# Side-chain changes in an antibody Fv directed at an antitermination protein

This largely helical site on an antitermination protein mixes exposed aliphatic and aromatic side chains with arginines, lysines and acidic residues. A binder has to cover nonpolar surface while leaving the neighboring charges with either a partner or access to water.

Target sequence: MRETKDILTAWKNTRILKRMGTEYPSKSAGIEGAPRDFDFRQYLTEEEAQIVDNAVLTLKADNVEHWAILTSFYLREISCSKQARILGKQTTEITKILLAAECFVRGHIIELFPKVA

Starting Fv: VH: QVQLQQSGPRLVRPSQTLSLTCAISGDSISNTRAAWSWIRQSPSRGLEWLGRTEFAGRFRNDYAVSVKSRITVNPDTSRNQFTLQLNSVTPEDTALYYCARGFSTDPVDGYYYFDYWGQGTLVTVSS VL: QSALTQPASVSGSPGQSITISCTGTSSDYVDFDDVNWYQQHPDKAPKVLLYEDSKRPSGVSSRFSGSKSGNTASLTISGLQAEDQADYHCSSETFLFLIVFGGGTKLTVL

The two are predicted to dock like this:
Amino acid sequence: MRETKDILTAWKNTRILKRMGTEYPSKSAGIEGAPRDFDFRQYLTEEEAQIVDNAVLTLKADNVEHWAILTSFYLREISCSKQARILGKQTTEITKILLAAECFVRGHIIELFPKVA
Amino acid sequence: QVQLQQSGPRLVRPSQTLSLTCAISGDSISNTRAAWSWIRQSPSRGLEWLGRTEFAGRFRNDYAVSVKSRITVNPDTSRNQFTLQLNSVTPEDTALYYCARGFSTDPVDGYYYFDYWGQGTLVTVSS
Amino acid sequence: QSALTQPASVSGSPGQSITISCTGTSSDYVDFDDVNWYQQHPDKAPKVLLYEDSKRPSGVSSRFSGSKSGNTASLTISGLQAEDQADYHCSSETFLFLIVFGGGTKLTVL
């Protein structure tokens, strides 16, 4: 399984495509409308994206502050230093929270992600 | 059909607590795709979001920085309603107060738009 | 000191198209993502026109359209009608999903 940060970056990319109306990658079909230089490693499959969505919703129910920092970092692309400035906190404090949130998500997806055949 | 019905006093004296109630019909306050907000409007400030309550395993609240030290939003699941309490009011709190449902089609990223609003309650803060 | 800036007023004649802008201030305070637009007639509560920058809820006329480029969102009203005379408000979310509104724009139909 890829590193958690790479999975969450791919998750963000996949959500952007969905909002634009572009089809998710699938096992049996190419991506209609995808750029010519499309790299599938930068995206999740529909099944994988759903697994990550569910893990993130579980994080929201468990710790909404961790969820807000994780989603602000990955979905809104707000850096840890910018979040720290906004919150009047040290950047290292935000970085520690982000790591905890990433570990939470990894723990909820690690046994569910499809294995390569 | 979702409807929001507001109630509460229209005149409050300075330093007292402004208290308003919003009763929900046609939806549940525990709807996980909804967040229940108080918004006020005045000629000098326009529309101003004050705070919300939402259910995500438990109720949690977010408040605007400008009122965070004075505001409480309380959900009441048994009556399917939520209340605004704004402490230590001044004449600058005179405004038209709305409750509103924020709705999200995708709660993963927490974006909401206000699709149903109460009728509004004009609250005057004066001696 | 609104985090979202709108023109105070705009005007147009029936049948014309008009555009109302909503500009995010410094990127340090406002995450200018998922801009919503509300219409408010006198003595009425606001009514959502657009959400997620450009999506229309059921029952909202296709004469209302939205776009966003950089830190500026736009509401366009085509085929202007007398009933479009109202106040128009944009909104977005700050960091940690706090909500901000623009100052509002009064549209006059001449």

All structures and outcomes described here are computed predictions, with no affinity measurement behind them. Binder residues carry the prefix VH or VL and are numbered sequentially along each chain, not by an antibody scheme; residues without a chain prefix belong to the target. Each trial makes one change to the baseline, the best design up to that point.

## Trial 1: VL D31W

VL D31, in CDR-L1, rests against the target loop residue I78. Replacing it with tryptophan leaves predicted binding about the same, and the aspartate stays. The indole reaches both R76 and I78, but the added contact brings no evident benefit.

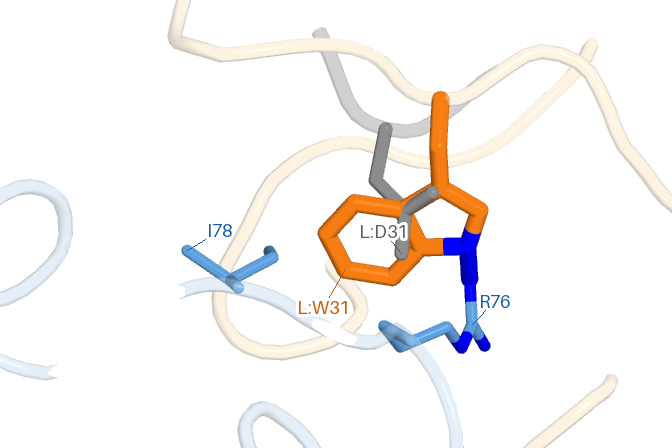
VL D31W beside target R76 and I78, with the old side chain in gray, the new one in orange and target residues in blue. Each close-up shows one of several predicted models, with close polar atoms joined by dashes; the discussion ignores those that don't recur across predictions.

## Trial 2: VL F95L

In CDR-L3, VL F95 lies against S72, Q83, I86 and L87. The change to leucine is computed to be favorable and enters the baseline. Leucine keeps the contacts with Q83, I86 and L87 and adds a backbone hydrogen bond to R76, while VH Y111 loses its packing against that arginine. The smaller, branched side chain may let the loop settle more comfortably while still covering the nonpolar patch.

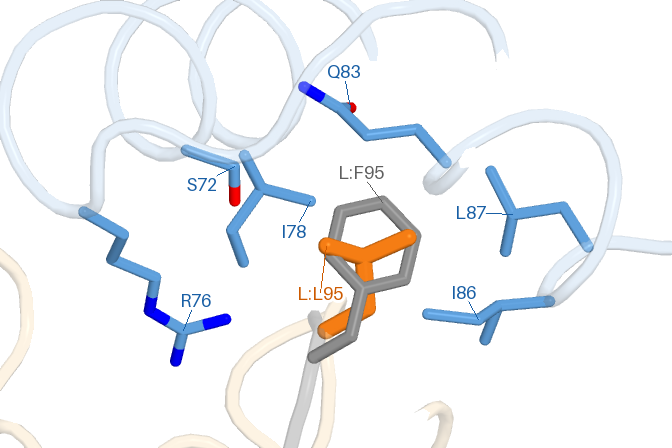
VL F95L with target S72, R76, I78, Q83, I86 and L87.

## Trial 3: VL L96E

The neighboring VL L96 contacts L87 in the baseline. With glutamate here, the modelled interaction gets weaker, so leucine is retained. Glutamate still meets L87, but the backbone hydrogen bond from VL L95 to R76 disappears. A likely cost is the partial removal of water from a carboxylate placed against a nonpolar side chain.

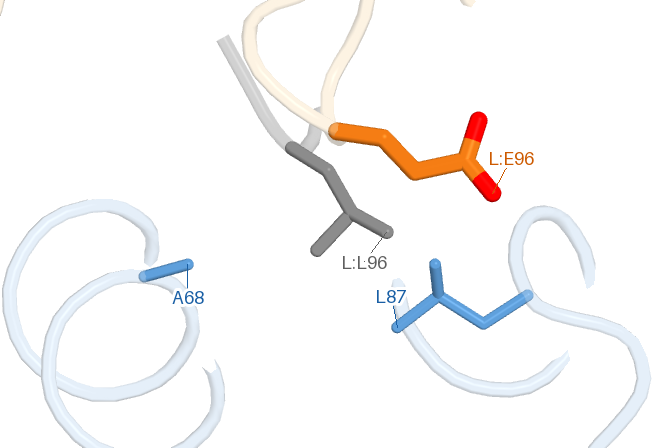
VL L96E with target A68 and L87.

## Trial 4: VL D31Y

VL D31, which now only grazes R76, is changed to tyrosine. The two designs are comparable by the score, and the baseline stands. The ring lies against I78 and VL D33 gains a salt bridge with R76, yet these contacts yield no clear advantage.

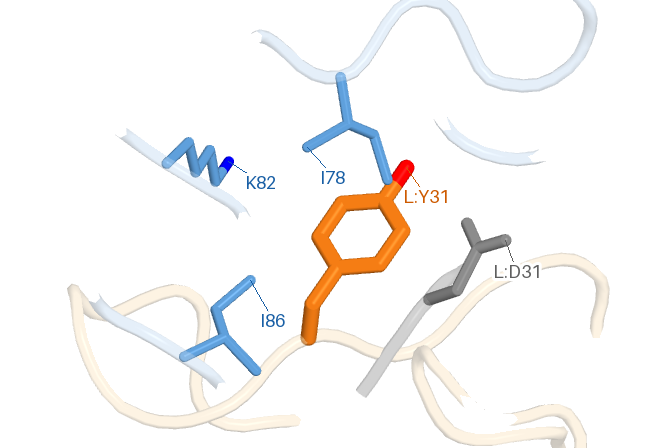
VL D31Y with target I78, K82 and I86, the old binder superposed on the new pose.

## Trial 5: VL D31N

Asparagine removes the charge of VL D31, at the fringe of R76, while preserving its size. Predicted binding is essentially unchanged, and the change is set aside. The amide makes only glancing contact with R76, I78 and K82. Since acid, amide and aromatic side chains fare alike, this position probably contributes little.

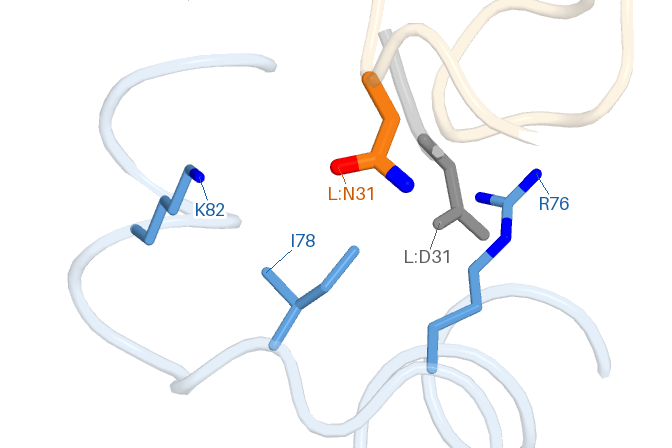
VL D31N with target R76, I78 and K82.

## Trial 6: VH G110D

VH G110, in CDR-H3, sits just within reach of K60 and W67. Aspartate here causes a large predicted loss, and glycine is kept. The new side chain forms a salt bridge with K60 and presses against W67. Meanwhile R76 gains contact with VH Y111 and a salt bridge with VL E93, but loses its hydrogen bond to the VL L95 backbone. The loop may need glycine's small size or conformational freedom more than it benefits from new ion pairs.

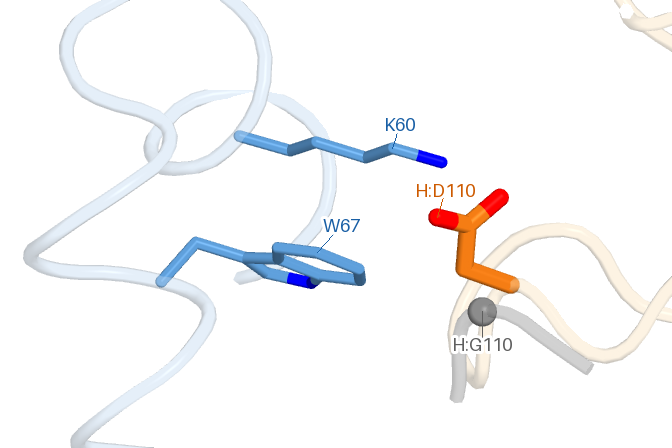
VH G110D with target K60 and W67.

## Trial 7: VL D33V

Valine replaces VL D33, a CDR-L1 residue in marginal contact with R76. The change is computed to be neutral and is not adopted. Valine lies against R76, VH D109 reaches L75, and VL F97 exchanges contact with R76 for V64. The backbones of VL T94 and VL L95 both lose their hydrogen bonds to R76. Either the gains offset the losses, or these bonds are not decisive alone.

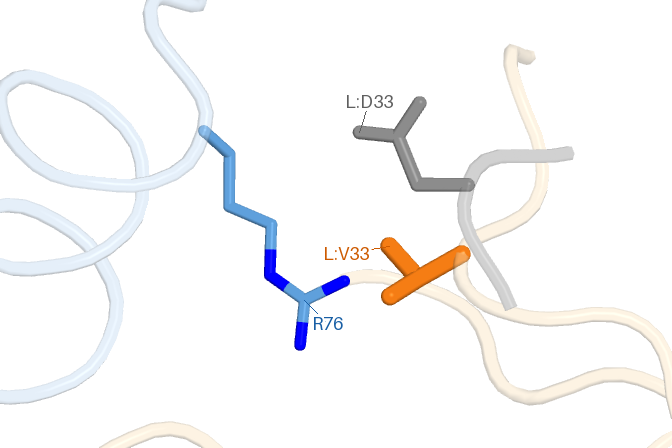
VL D33V with target R76, the old binder superposed on the new pose.

## Trial 8: VH R60D

VH R60, in CDR-H2, contacts V64 and lies near the like charge of target K60. Reversing its charge with aspartate makes predicted binding weaker, so arginine remains. Aspartate only skirts K60 and A61, and both the V64 contact and the VL L95 backbone bond to R76 are lost. The reach of arginine toward V64 plausibly matters more than relief of the charge repulsion.

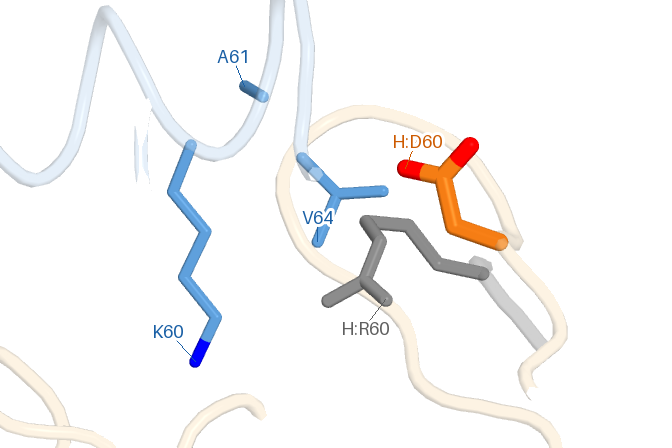
VH R60D with target K60, A61 and V64.

## Trial 9: VL F97Y

The ring of VL F97, in CDR-L3, meets W67, A68 and R76. Changing it to tyrosine gives a predicted gain, and this variant becomes the baseline. The ring contacts persist, and a hydrogen bond to T71 appears; elsewhere, VL K55 comes near the like-charged R19. The gain probably comes from a hydroxyl that finds a polar partner without disturbing the aromatic packing.

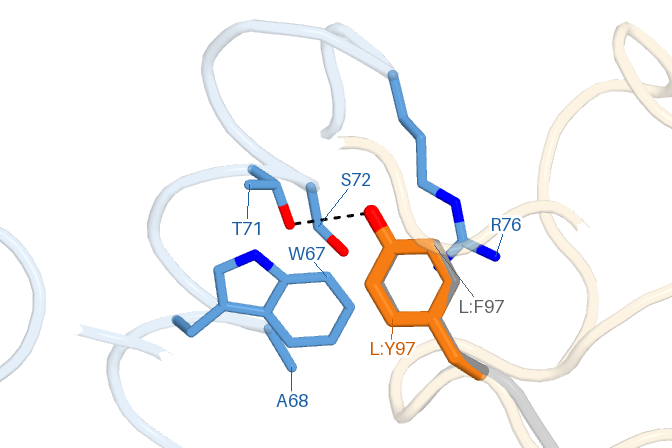
VL F97Y with target W67, A68, T71, S72 and R76.

## Trial 10: VL L96F

VL L96, still against L87, is enlarged to phenylalanine. The variant is inferior by the score and is dropped. The ring touches E65 and A68 as well as L87, and VH Y111 regains packing with R76, so the contacts alone do not explain the loss. Together with the glutamate result, it suggests that leucine's shape matters as well as its nonpolar character.

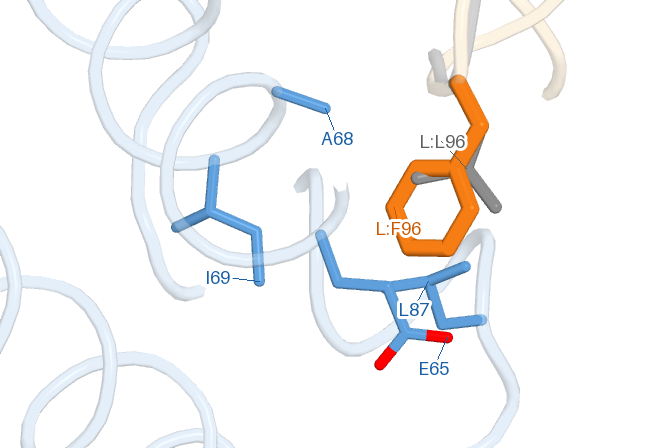
VL L96F with target E65, A68, I69 and L87.

## Trial 11: VH Y111D

VH Y111, in CDR-H3, only brushes R76 in the baseline. With aspartate in its place, the modelled interaction is about as strong as before, and tyrosine stays. The aspartate finds no consistent target partner, which suggests that the ring adds little in this setting.

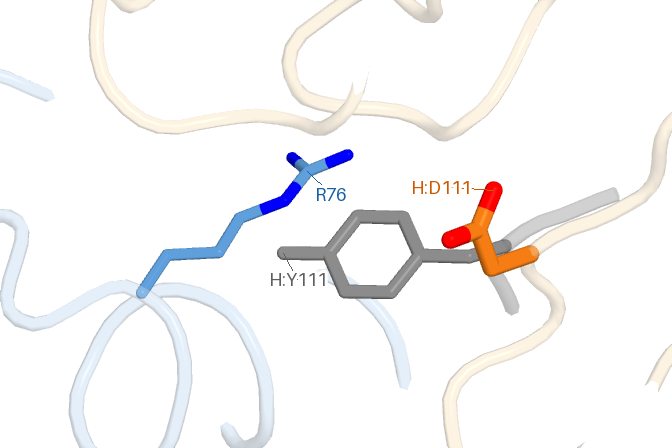
VH Y111D with target R76.

## Trial 12: VH D109L

VH D109, in CDR-H3, forms a salt bridge with R15. When leucine replaces it, predicted binding is stronger, and the change is carried forward. Leucine gives up the ion pair and settles against L75. VL Y29 takes over from VL D28 at I86, while R19 loses both its salt bridge with VL E52 and its proximity to VL K55. Covering L75 may be worth more than a salt bridge that competes with water, although the accompanying shifts could also contribute.

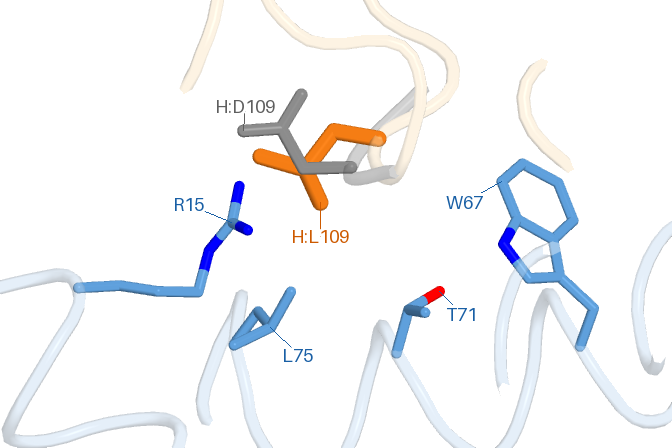
VH D109L with target R15, W67, T71 and L75.

## Trial 13: VL K55N

VL K55, in CDR-L2, makes faint contact with E23 and is changed to asparagine. There is no clear predicted gain or loss, so the baseline holds. Asparagine has no lasting contact with the target, and the salt bridge between VL E52 and R19 returns. This edge of the interface appears to carry little weight.

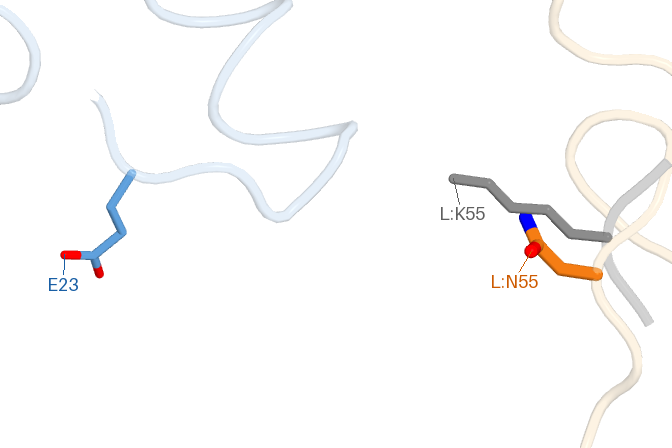
VL K55N with target E23.

## Trial 14: VL L95K

VL L95 now lies among I78, Q83, I86 and L87, with backbone hydrogen bonds to S72 and R76. Lysine at this position is computed to be strongly unfavorable, and leucine is retained. Only the S72 bond and the I78 contact survive. New interactions elsewhere, of VH R58 with the D62 backbone, VL E93 with R76 and VL L96 with I86, do not compensate. A positive charge is probably ill suited to a largely nonpolar patch bordered by an arginine.

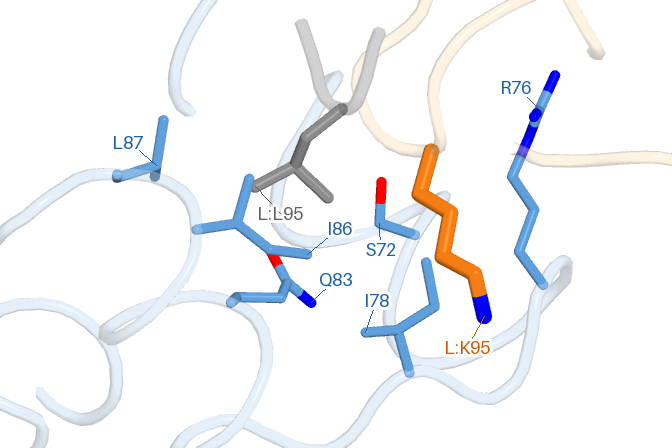
VL L95K with target S72, R76, I78, Q83, I86 and L87.

## Trial 15: VH A56S

Serine adds a hydroxyl to VH A56, a CDR-H2 residue that lightly touches A61. Predicted binding stays about level, and alanine is kept. Serine makes only slight contact with L57 and A61, and its hydroxyl appears to find no partner on the target.

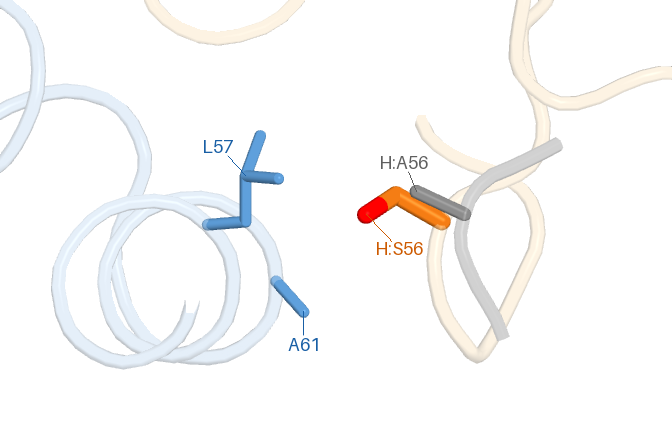
VH A56S with target L57 and A61.

## VL F95L, VL F97Y and VH D109L together

The best design overall carries VL F95L, VL F97Y and VH D109L, and its predicted binding is far stronger than that of the starting Fv. Its interface is modelled with confidence.

Final Fv: VH: QVQLQQSGPRLVRPSQTLSLTCAISGDSISNTRAAWSWIRQSPSRGLEWLGRTEFAGRFRNDYAVSVKSRITVNPDTSRNQFTLQLNSVTPEDTALYYCARGFSTDPVLGYYYFDYWGQGTLVTVSS VL: QSALTQPASVSGSPGQSITISCTGTSSDYVDFDDVNWYQQHPDKAPKVLLYEDSKRPSGVSSRFSGSKSGNTASLTISGLQAEDQADYHCSSETLLYLIVFGGGTKLTVL

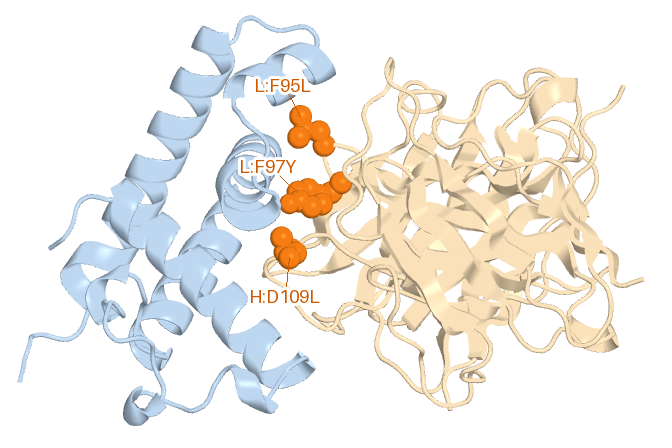
The final complex, with the target in pale blue, the binder in pale orange and the side chains changed by VL F95L, VL F97Y and VH D109L as orange spheres.

The predictions favor an interface carried by CDR-L3 and CDR-H3, with nonpolar side chains of the right size. Leucine is preferred at VL 95 against I78, Q83, I86 and L87, at VL 96 against L87, and at VH 109 against L75. Tyrosine at VL 97 both covers W67 and A68 and hydrogen bonds to T71. Glycine at VH 110 and the long arginine at VH 60 are each favored over aspartate. VH V108, set among W11, R15, D53, V56 and L57, and VH D106, paired with R15, make the same contacts in the starting and final models, although no trial tests their importance.

The predictions argue against lysine at VL 95, against glutamate or a bulky ring at VL 96, and against adding an acid merely because target K60 is nearby. They are largely indifferent to the changes tried at VL 31, VL 33, VL 55, VH 56 and VH 111. Despite the site's many charges, they favor well-fitted nonpolar packing, supported by hydrogen bonds, over extra salt bridges or sheer bulk.